Scientist: The target is a DUF4318 domain-containing protein from unclassified Bacillota, possibly just one domain of it. The binder is a nanobody, numbered sequentially along its chain.

Target: MLKEFKELFSKLTTGVITIELDERYDDKTDLTNAVALYLTEEGSQCEVIDKDTIVVDGFHYTVNEKIIYSRIPFQQVVLRKIKE

Starting nanobody: QVQLQESGGGLVQPGGSLRLSCAASGDISSLKSLGWYRQSPGKQRELVATIASRGYILHVYSVKGRFTISRENAKNAWYLQMNSLKPEDTGVYYCHAKSFSGRHSWGQGTQVTVSS

A model of the two together, with the target as the first chain:
Amino acid sequence: MLKEFKELFSKLTTGVITIELDERYDDKTDLTNAVALYLTEEGSQCEVIDKDTIVVDGFHYTVNEKIIYSRIPFQQVVLRKIKE
Amino acid sequence: QVQLQESGGGLVQPGGSLRLSCAASGDISSLKSLGWYRQSPGKQRELVATIASRGYILHVYSVKGRFTISRENAKNAWYLQMNSLKPEDTGVYYCHAKSFSGRHSWGQGTQVTVSS
């Protein structure tokens, strides 16, 4: 699923990457580091630029959380590509 | 499962440098990731830097530009070069390895103290 998400969303068209981590993070810096670690382990070249900004394979993204309101709420992480 | 041993910690003044070494008991080229974590008194252990299996490197923002992780597969070792050290870098530094099966290995830790 995660490999399919990465291939489906990030490499082709949208500039948005959605990731589910196995832990929930309240602090933005902790979330950003966890995302960067995950992507690095999965084979991307990452760099943390700021508390909420990373470079993934040469492209800049902001790191945002999205809470999915379902029977059991869970956290998704949304990376949005920054123009320029 | 590999066994890990840190070395190179010590007392240093602000602005100084230290180089930490991690020696592994086995082949590190087959590990999913290898890295460094640190723990300050009263705080949780936090990531500092990592190298993934394909050679991709990550440093957390607070150490970017000051710390550099590197590895020597032939010696089953990896390193953390720490420059421009600050008092907030004080803590116990642990080397860490993660296998592709998800197994974590930790060293015993080496103390780094940055104090004037």

What does the site look like?

Colleague: It is a helix, a loop and the following strand. On the target's helix, Leu37 and Thr40 meet the binder's CDR2, while Glu41 hydrogen-bonds to binder Ser33 and forms a salt bridge with binder Lys98. Binder Tyr56 covers the loop, and framework residues lie along the strand. All structures and binding outcomes here come from prediction, not measurement.

Scientist: Would the nanobody bind better or worse after changing tyrosine 56 to glycine and glycine 102 to tyrosine?

Colleague: Neither, it is predicted to be similar. In CDR2, Tyr56 rests on target Gly43, Ser44 and Gln45; glycine loses most of that, though binder Arg54 now reaches Gly43. Tyr102 in CDR3 only brushes target Glu42. The ring at 56 seems dispensable, but we keep the starting sequence as the working design.

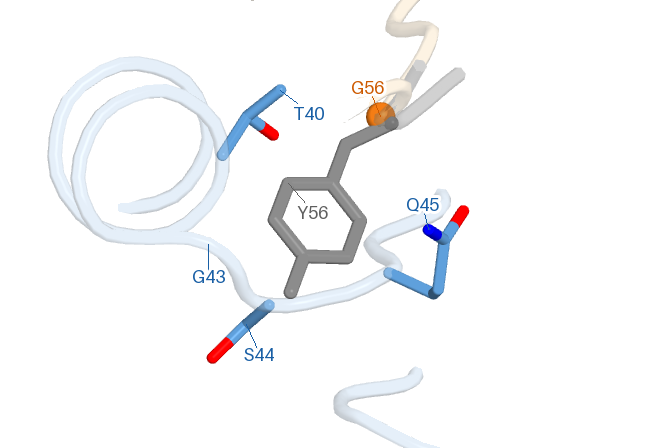
Tyrosine 56 to glycine near target Gly43, Ser44 and Gln45, with the old side chain gray, the new orange and target residues blue. Dashes in these pictures mark polar contacts in a single prediction; the discussion ignores those that don't recur across predictions.

Scientist: Would a variant with threonine 50 to tryptophan, tyrosine 56 to serine and isoleucine 57 to serine hurt the grip?

Colleague: Yes, predicted binding weakens greatly, with no reliable docking. Binder Thr50 sits against target Leu37, where tryptophan may be too bulky, although the three CDR2 substitutions cannot be separated.

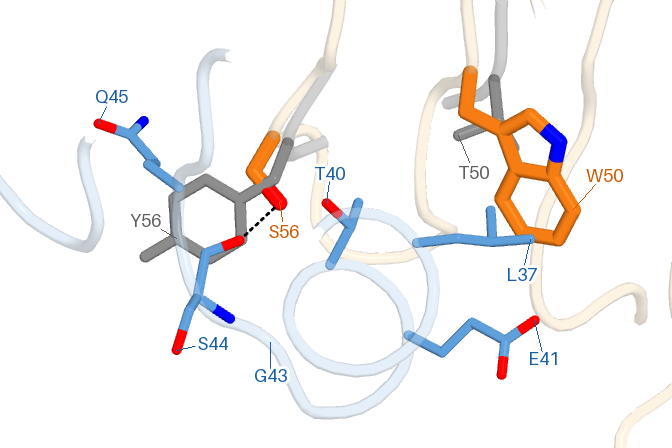
Tyrosine 56 to serine and threonine 50 to tryptophan, with target Leu37, Thr40 and Ser44.

Scientist: Characterise the outcome of alanine 52 to valine with leucine 58 to tyrosine.

Colleague: Severely impaired binding is predicted, and the placement becomes uncertain. Binder Ala52 touches target Thr40, while Leu58 nestles among target Ala36, Leu37, Thr40 and Cys46. Enlarging both plausibly crowds the helix.

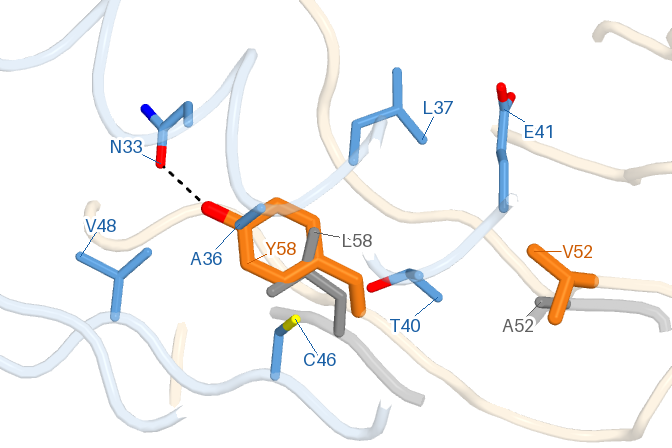
Leucine 58 to tyrosine and alanine 52 to valine, with target Ala36, Leu37, Thr40 and Cys46.

Scientist: Does arginine 54 to glycine with tyrosine 56 to asparagine sacrifice binding strength?

Colleague: No, predicted strength improves. Binder Arg54 only grazes target Gly43, and glycine makes no lasting contact. Asn56 replaces ring packing with hydrogen bonds to the backbone of target Gly43 and Ser44. A short amide suits exposed loop backbone, though either substitution could contribute. Both enter the working design.

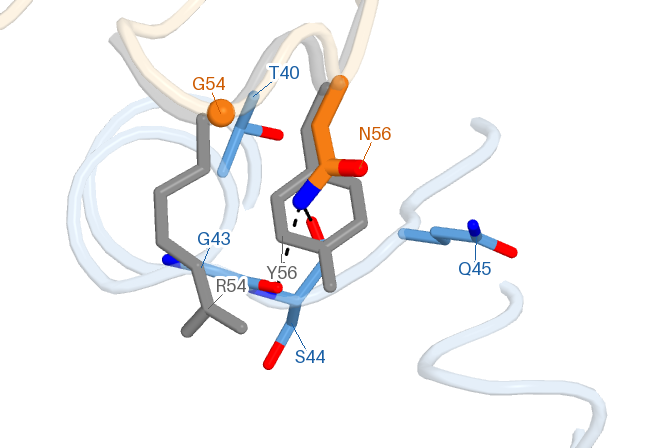
Tyrosine 56 to asparagine and arginine 54 to glycine, beside target Gly43, Ser44 and Gln45.

Scientist: Is asparagine 56 to glycine, with isoleucine 57 to leucine and lysine 98 to arginine, favourable or unfavourable?

Colleague: Unfavourable, by prediction. Binder Leu57 skims target Cys46 as isoleucine does, and Arg98 in CDR3 keeps the salt bridge to target Glu41. Glycine loses the hydrogen bonds to the loop, the likeliest cause.

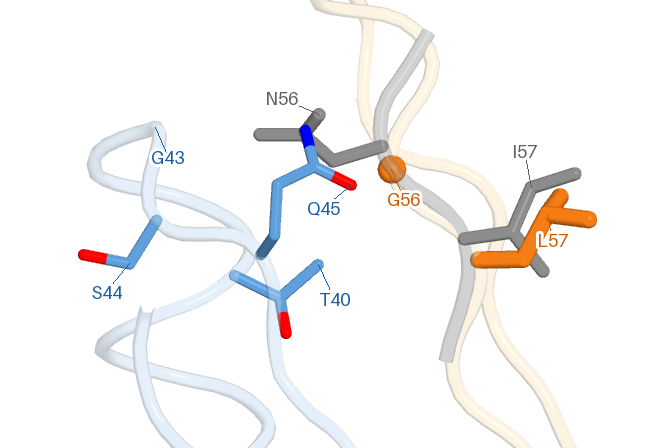
Asparagine 56 to glycine and isoleucine 57 to leucine, near target Thr40, Gly43 and Ser44.

Scientist: Is binding better or worse with isoleucine 57 to leucine alone?

Colleague: Neither, the predictions are similar. Both side chains skim target Cys46, and leucine also grazes Thr40, so this position seems peripheral. We keep isoleucine.

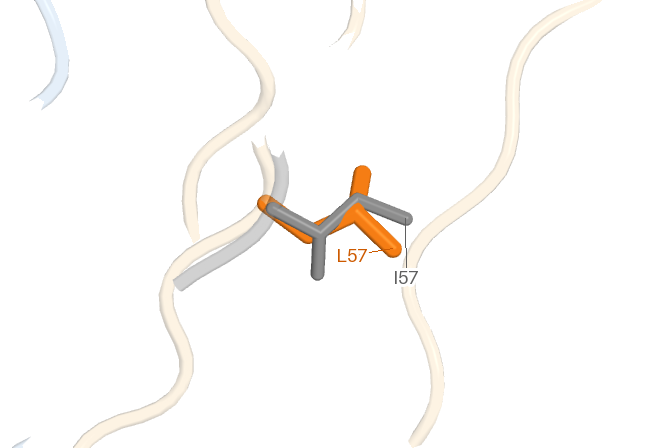
Isoleucine 57 to leucine, with no target residue near enough to draw.

Scientist: Would serine 33 to arginine, leucine 58 to glutamine and histidine 104 to aspartate hurt the grip?

Colleague: Yes, drastically in the model, which finds no convincing arrangement. Ser33 in CDR1 hydrogen-bonds to target Glu41, and arginine may not fit despite its complementary charge. Gln58 also puts a long polar group against the helix. Binder His104 has only faint contacts to lose.

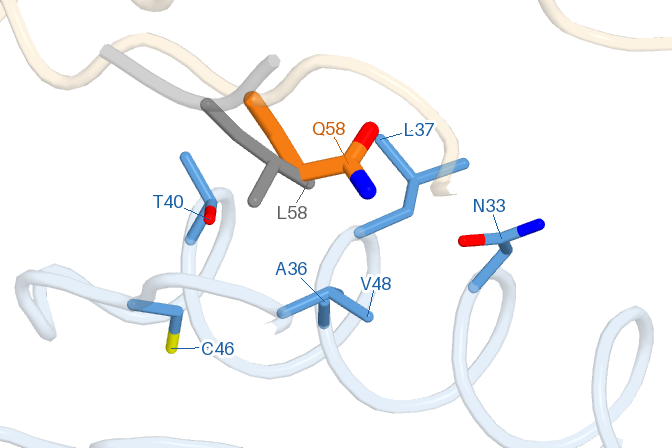
Leucine 58 to glutamine among target Ala36, Leu37, Thr40 and Cys46.

Scientist: How would you characterise serine 33 to lysine with lysine 98 to tyrosine?

Colleague: Predicted binding is badly impaired, with no dependable complex. Both original residues hold target Glu41, one by hydrogen bond and one by salt bridge. Moving the positive charge to position 33 apparently cannot replace that arrangement.

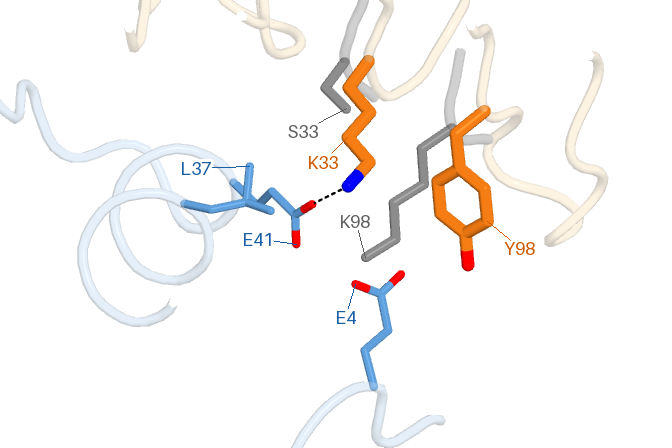
Serine 33 to lysine and lysine 98 to tyrosine, with target Leu37 and Glu41.

Scientist: Do serine 33 to glutamate, threonine 50 to asparagine and asparagine 56 to phenylalanine sacrifice strength?

Colleague: Yes, a great deal of predicted strength, and the docking is unresolved. Glu33 could repel target Glu41, Asn50 is a more polar neighbour for target Leu37, and phenylalanine's ring cannot make the hydrogen bonds to the loop. Any of these might matter.

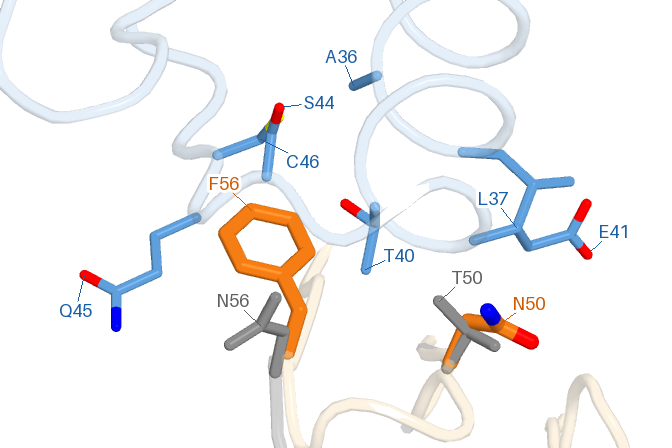
Asparagine 56 to phenylalanine and threonine 50 to asparagine, overlaid on the earlier pose near target Leu37, Thr40 and Ser44.

Scientist: State whether glycine 102 to tyrosine alone is favourable.

Colleague: It looks neutral in the model. Binder Gly102 has no regular partner, and tyrosine merely brushes target Glu4, probably too little to matter. Glycine stays.

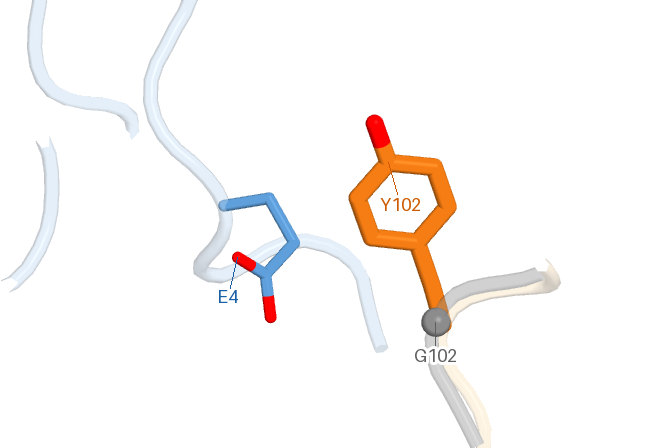
Glycine 102 to tyrosine near target Glu4.

Scientist: Would binding be better or worse after isoleucine 57 to leucine, leucine 58 to serine and lysine 98 to arginine?

Colleague: Better, the model predicts, and all three join the working design. Ser58 gives up leucine's contacts with target Ala36 and Leu37 but hydrogen-bonds to Thr40 and the Cys46 backbone. Arg98 bridges target Asp22 as well as Glu41, while Leu57 stays peripheral.

The binder also shifts. Its framework Gln44 hydrogen-bonds to target Asp27, and Arg45 makes a backbone hydrogen bond with target Asn33. Binder Leu47 and Thr50 leave target Leu37, and binder Lys32 loses its salt bridge to target Glu42. The smaller serine may permit this reseating, but no variant isolates it.

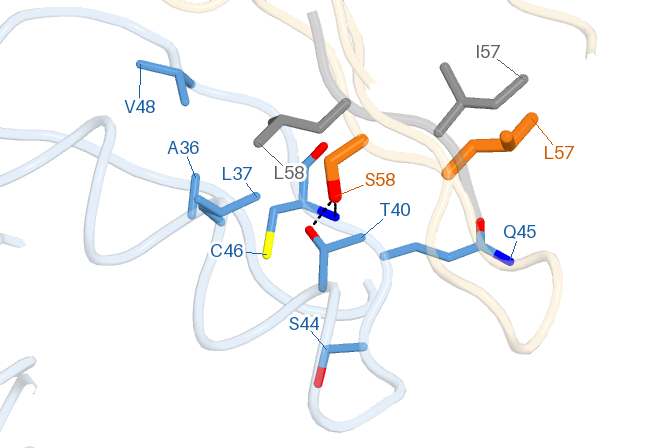
Leucine 58 to serine and isoleucine 57 to leucine, with target Thr40, Gln45 and Cys46.

Scientist: Would serine 33 to leucine with threonine 50 to serine weaken the hold?

Colleague: Yes, predicted binding falls sharply, leaving no trustworthy placement. Leucine's side chain cannot hydrogen-bond to target Glu41, and serine lacks the methyl of binder Thr50, which now leans on target Thr40. Either loss could be responsible.

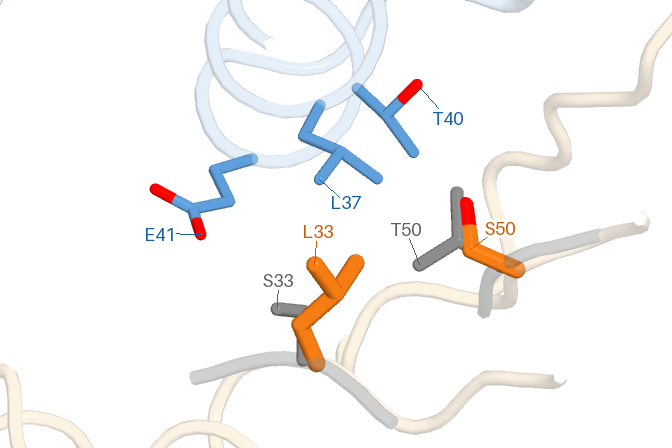
Serine 33 to leucine and threonine 50 to serine, with target Leu37, Thr40 and Glu41.

Scientist: Characterise asparagine 56 to lysine, leucine 57 to alanine and histidine 59 to arginine.

Colleague: Impaired binding is predicted. Arg59 keeps histidine's backbone pairing with target Cys46 and Val48 and adds a salt bridge to Glu47, while Ala57 remains marginal. Lys56, however, only lies against the loop, losing asparagine's hydrogen bonds, now to the backbone of target Thr40 and Ser44. That loss may outweigh the new charge pair.

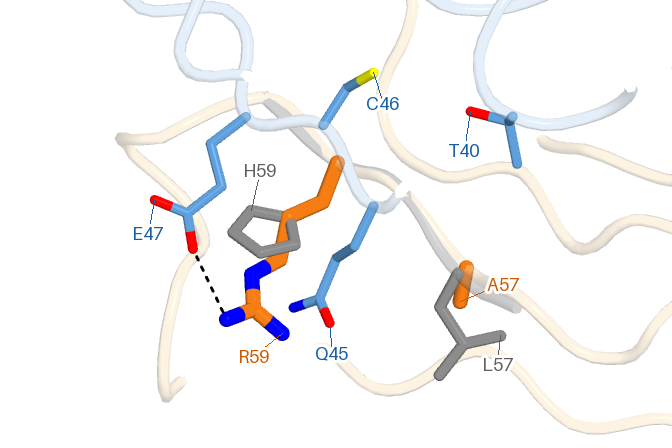
Histidine 59 to arginine and leucine 57 to alanine, near target Gln45, Cys46 and Glu47.

Scientist: Do leucine 57 to lysine, arginine 98 to tyrosine and histidine 104 to aspartate cost strength?

Colleague: Yes, the predicted cost is large, and no clear binding mode emerges. Binder Leu57 and His104 touch the target only lightly, but tyrosine cannot form arginine's salt bridges to target Asp22 and Glu41. Asp104 also adds negative charge near that acidic patch, which probably compounds matters.

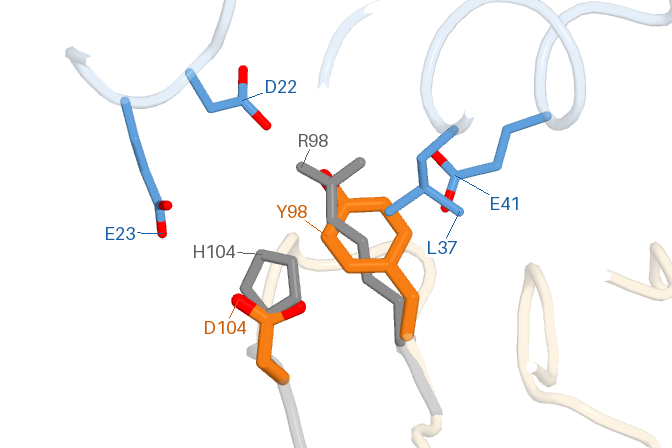
Arginine 98 to tyrosine and histidine 104 to aspartate, overlaid on the earlier pose by target Asp22, Glu23 and Glu41.

Scientist: Is serine 58 to aspartate with arginine 98 to leucine favourable or unfavourable?

Colleague: Strongly unfavourable in the prediction, with no settled docking. Leucine removes the charge serving target Asp22 and Glu41. Aspartate may also be costly to bury where binder Ser58 hydrogen-bonds to target Thr40 and Cys46.

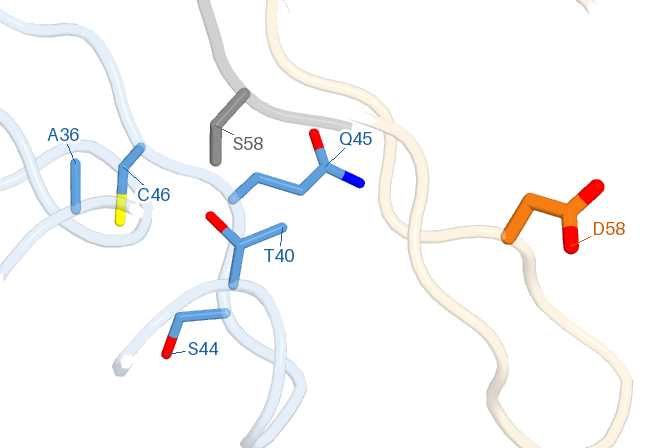
Serine 58 to aspartate, overlaid on the earlier pose beside target Thr40 and Cys46.

Scientist: Better or worse with asparagine 56 to glycine, serine 58 to leucine and histidine 104 to asparagine?

Colleague: Much worse, the model suggests. Leu58 regains its packing on the helix, but the hydrogen bonds from positions 56 and 58 vanish, as do the framework contacts with target Asp27 and Asn33. Asn104 loses histidine's faint contacts. Hydrophobic packing seems a poor trade for this polar network.

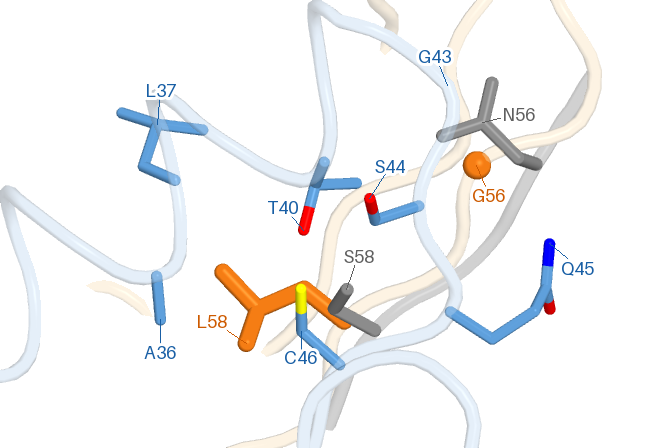
Serine 58 to leucine and asparagine 56 to glycine, with target Leu37, Thr40, Ser44 and Cys46.

Scientist: Would leucine 57 to serine hurt the grip?

Colleague: No, it is predicted to improve it, so serine enters the working design. Like leucine, it only skims target Thr40, Gln45 and Cys46, so its own contacts don't explain the gain. Binder Thr50 does regain target Leu37, perhaps because CDR2 settles differently.

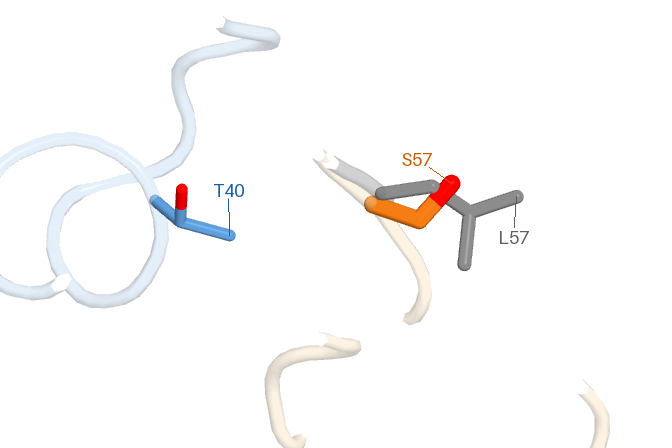
Leucine 57 to serine near target Thr40.

Scientist: What is the outcome of threonine 50 to phenylalanine?

Colleague: Heavily impaired predicted binding, with no credible placement. Binder Thr50 fits against target Leu37 and Thr40, and an aromatic ring is probably too large there.

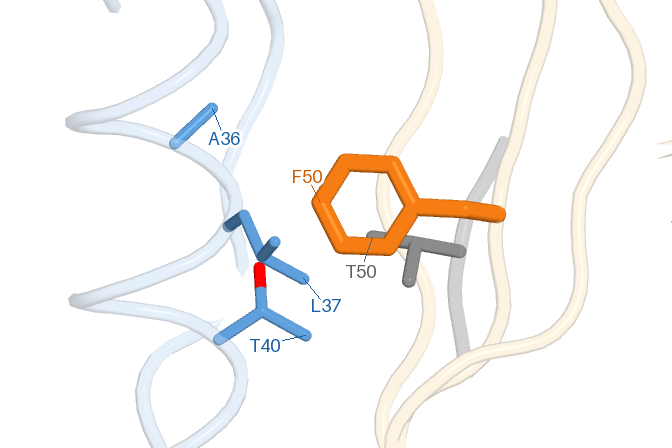
Threonine 50 to phenylalanine beside target Ala36, Leu37 and Thr40.

Scientist: Which design comes out best overall?

Colleague: The one carrying Gly54, Asn56, Ser57, Ser58 and Arg98. It is predicted to bind far better than the start, with a confidently modelled interface.

Its sequence: QVQLQESGGGLVQPGGSLRLSCAASGDISSLKSLGWYRQSPGKQRELVATIASGGNSSHVYSVKGRFTISRENAKNAWYLQMNSLKPEDTGVYYCHARSFSGRHSWGQGTQVTVSS

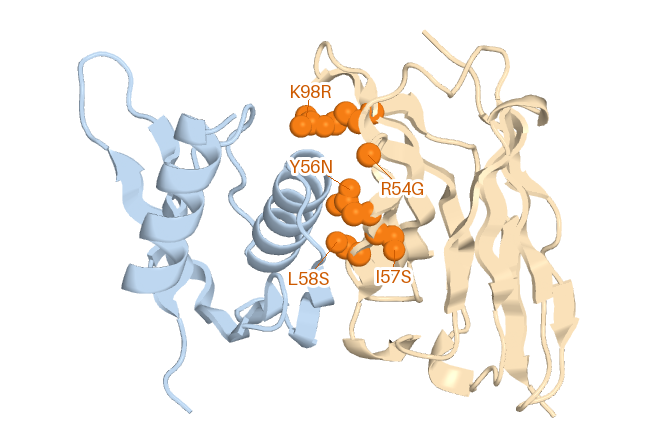
The final complex, with the target pale blue, the binder pale orange and side chains differing from the start as orange spheres.

Scientist: So what does this target want from a binder?

Colleague: The predictions favour small polar side chains in CDR2: Asn56 for the backbone of target Thr40 and Ser44, Ser58 for target Thr40 and Cys46, and serine at the peripheral 57. Compact Thr50 and Ala52 fit against the helix. Target Glu41 is served by binder Ser33 and a positive charge at 98, where arginine also reaches target Asp22. Binder His59 and Tyr61 pair with the strand's backbone, Lys64 bridges target Glu47, and framework Gln44 and Arg45 hold target Asp27 and Asn33.

The predictions argue against an aromatic ring at binder position 50. Less certainly, since these substitutions come in combinations, they discourage larger residues at 33, 52 and 58, losing the amide at 56, and removing the charge at 98.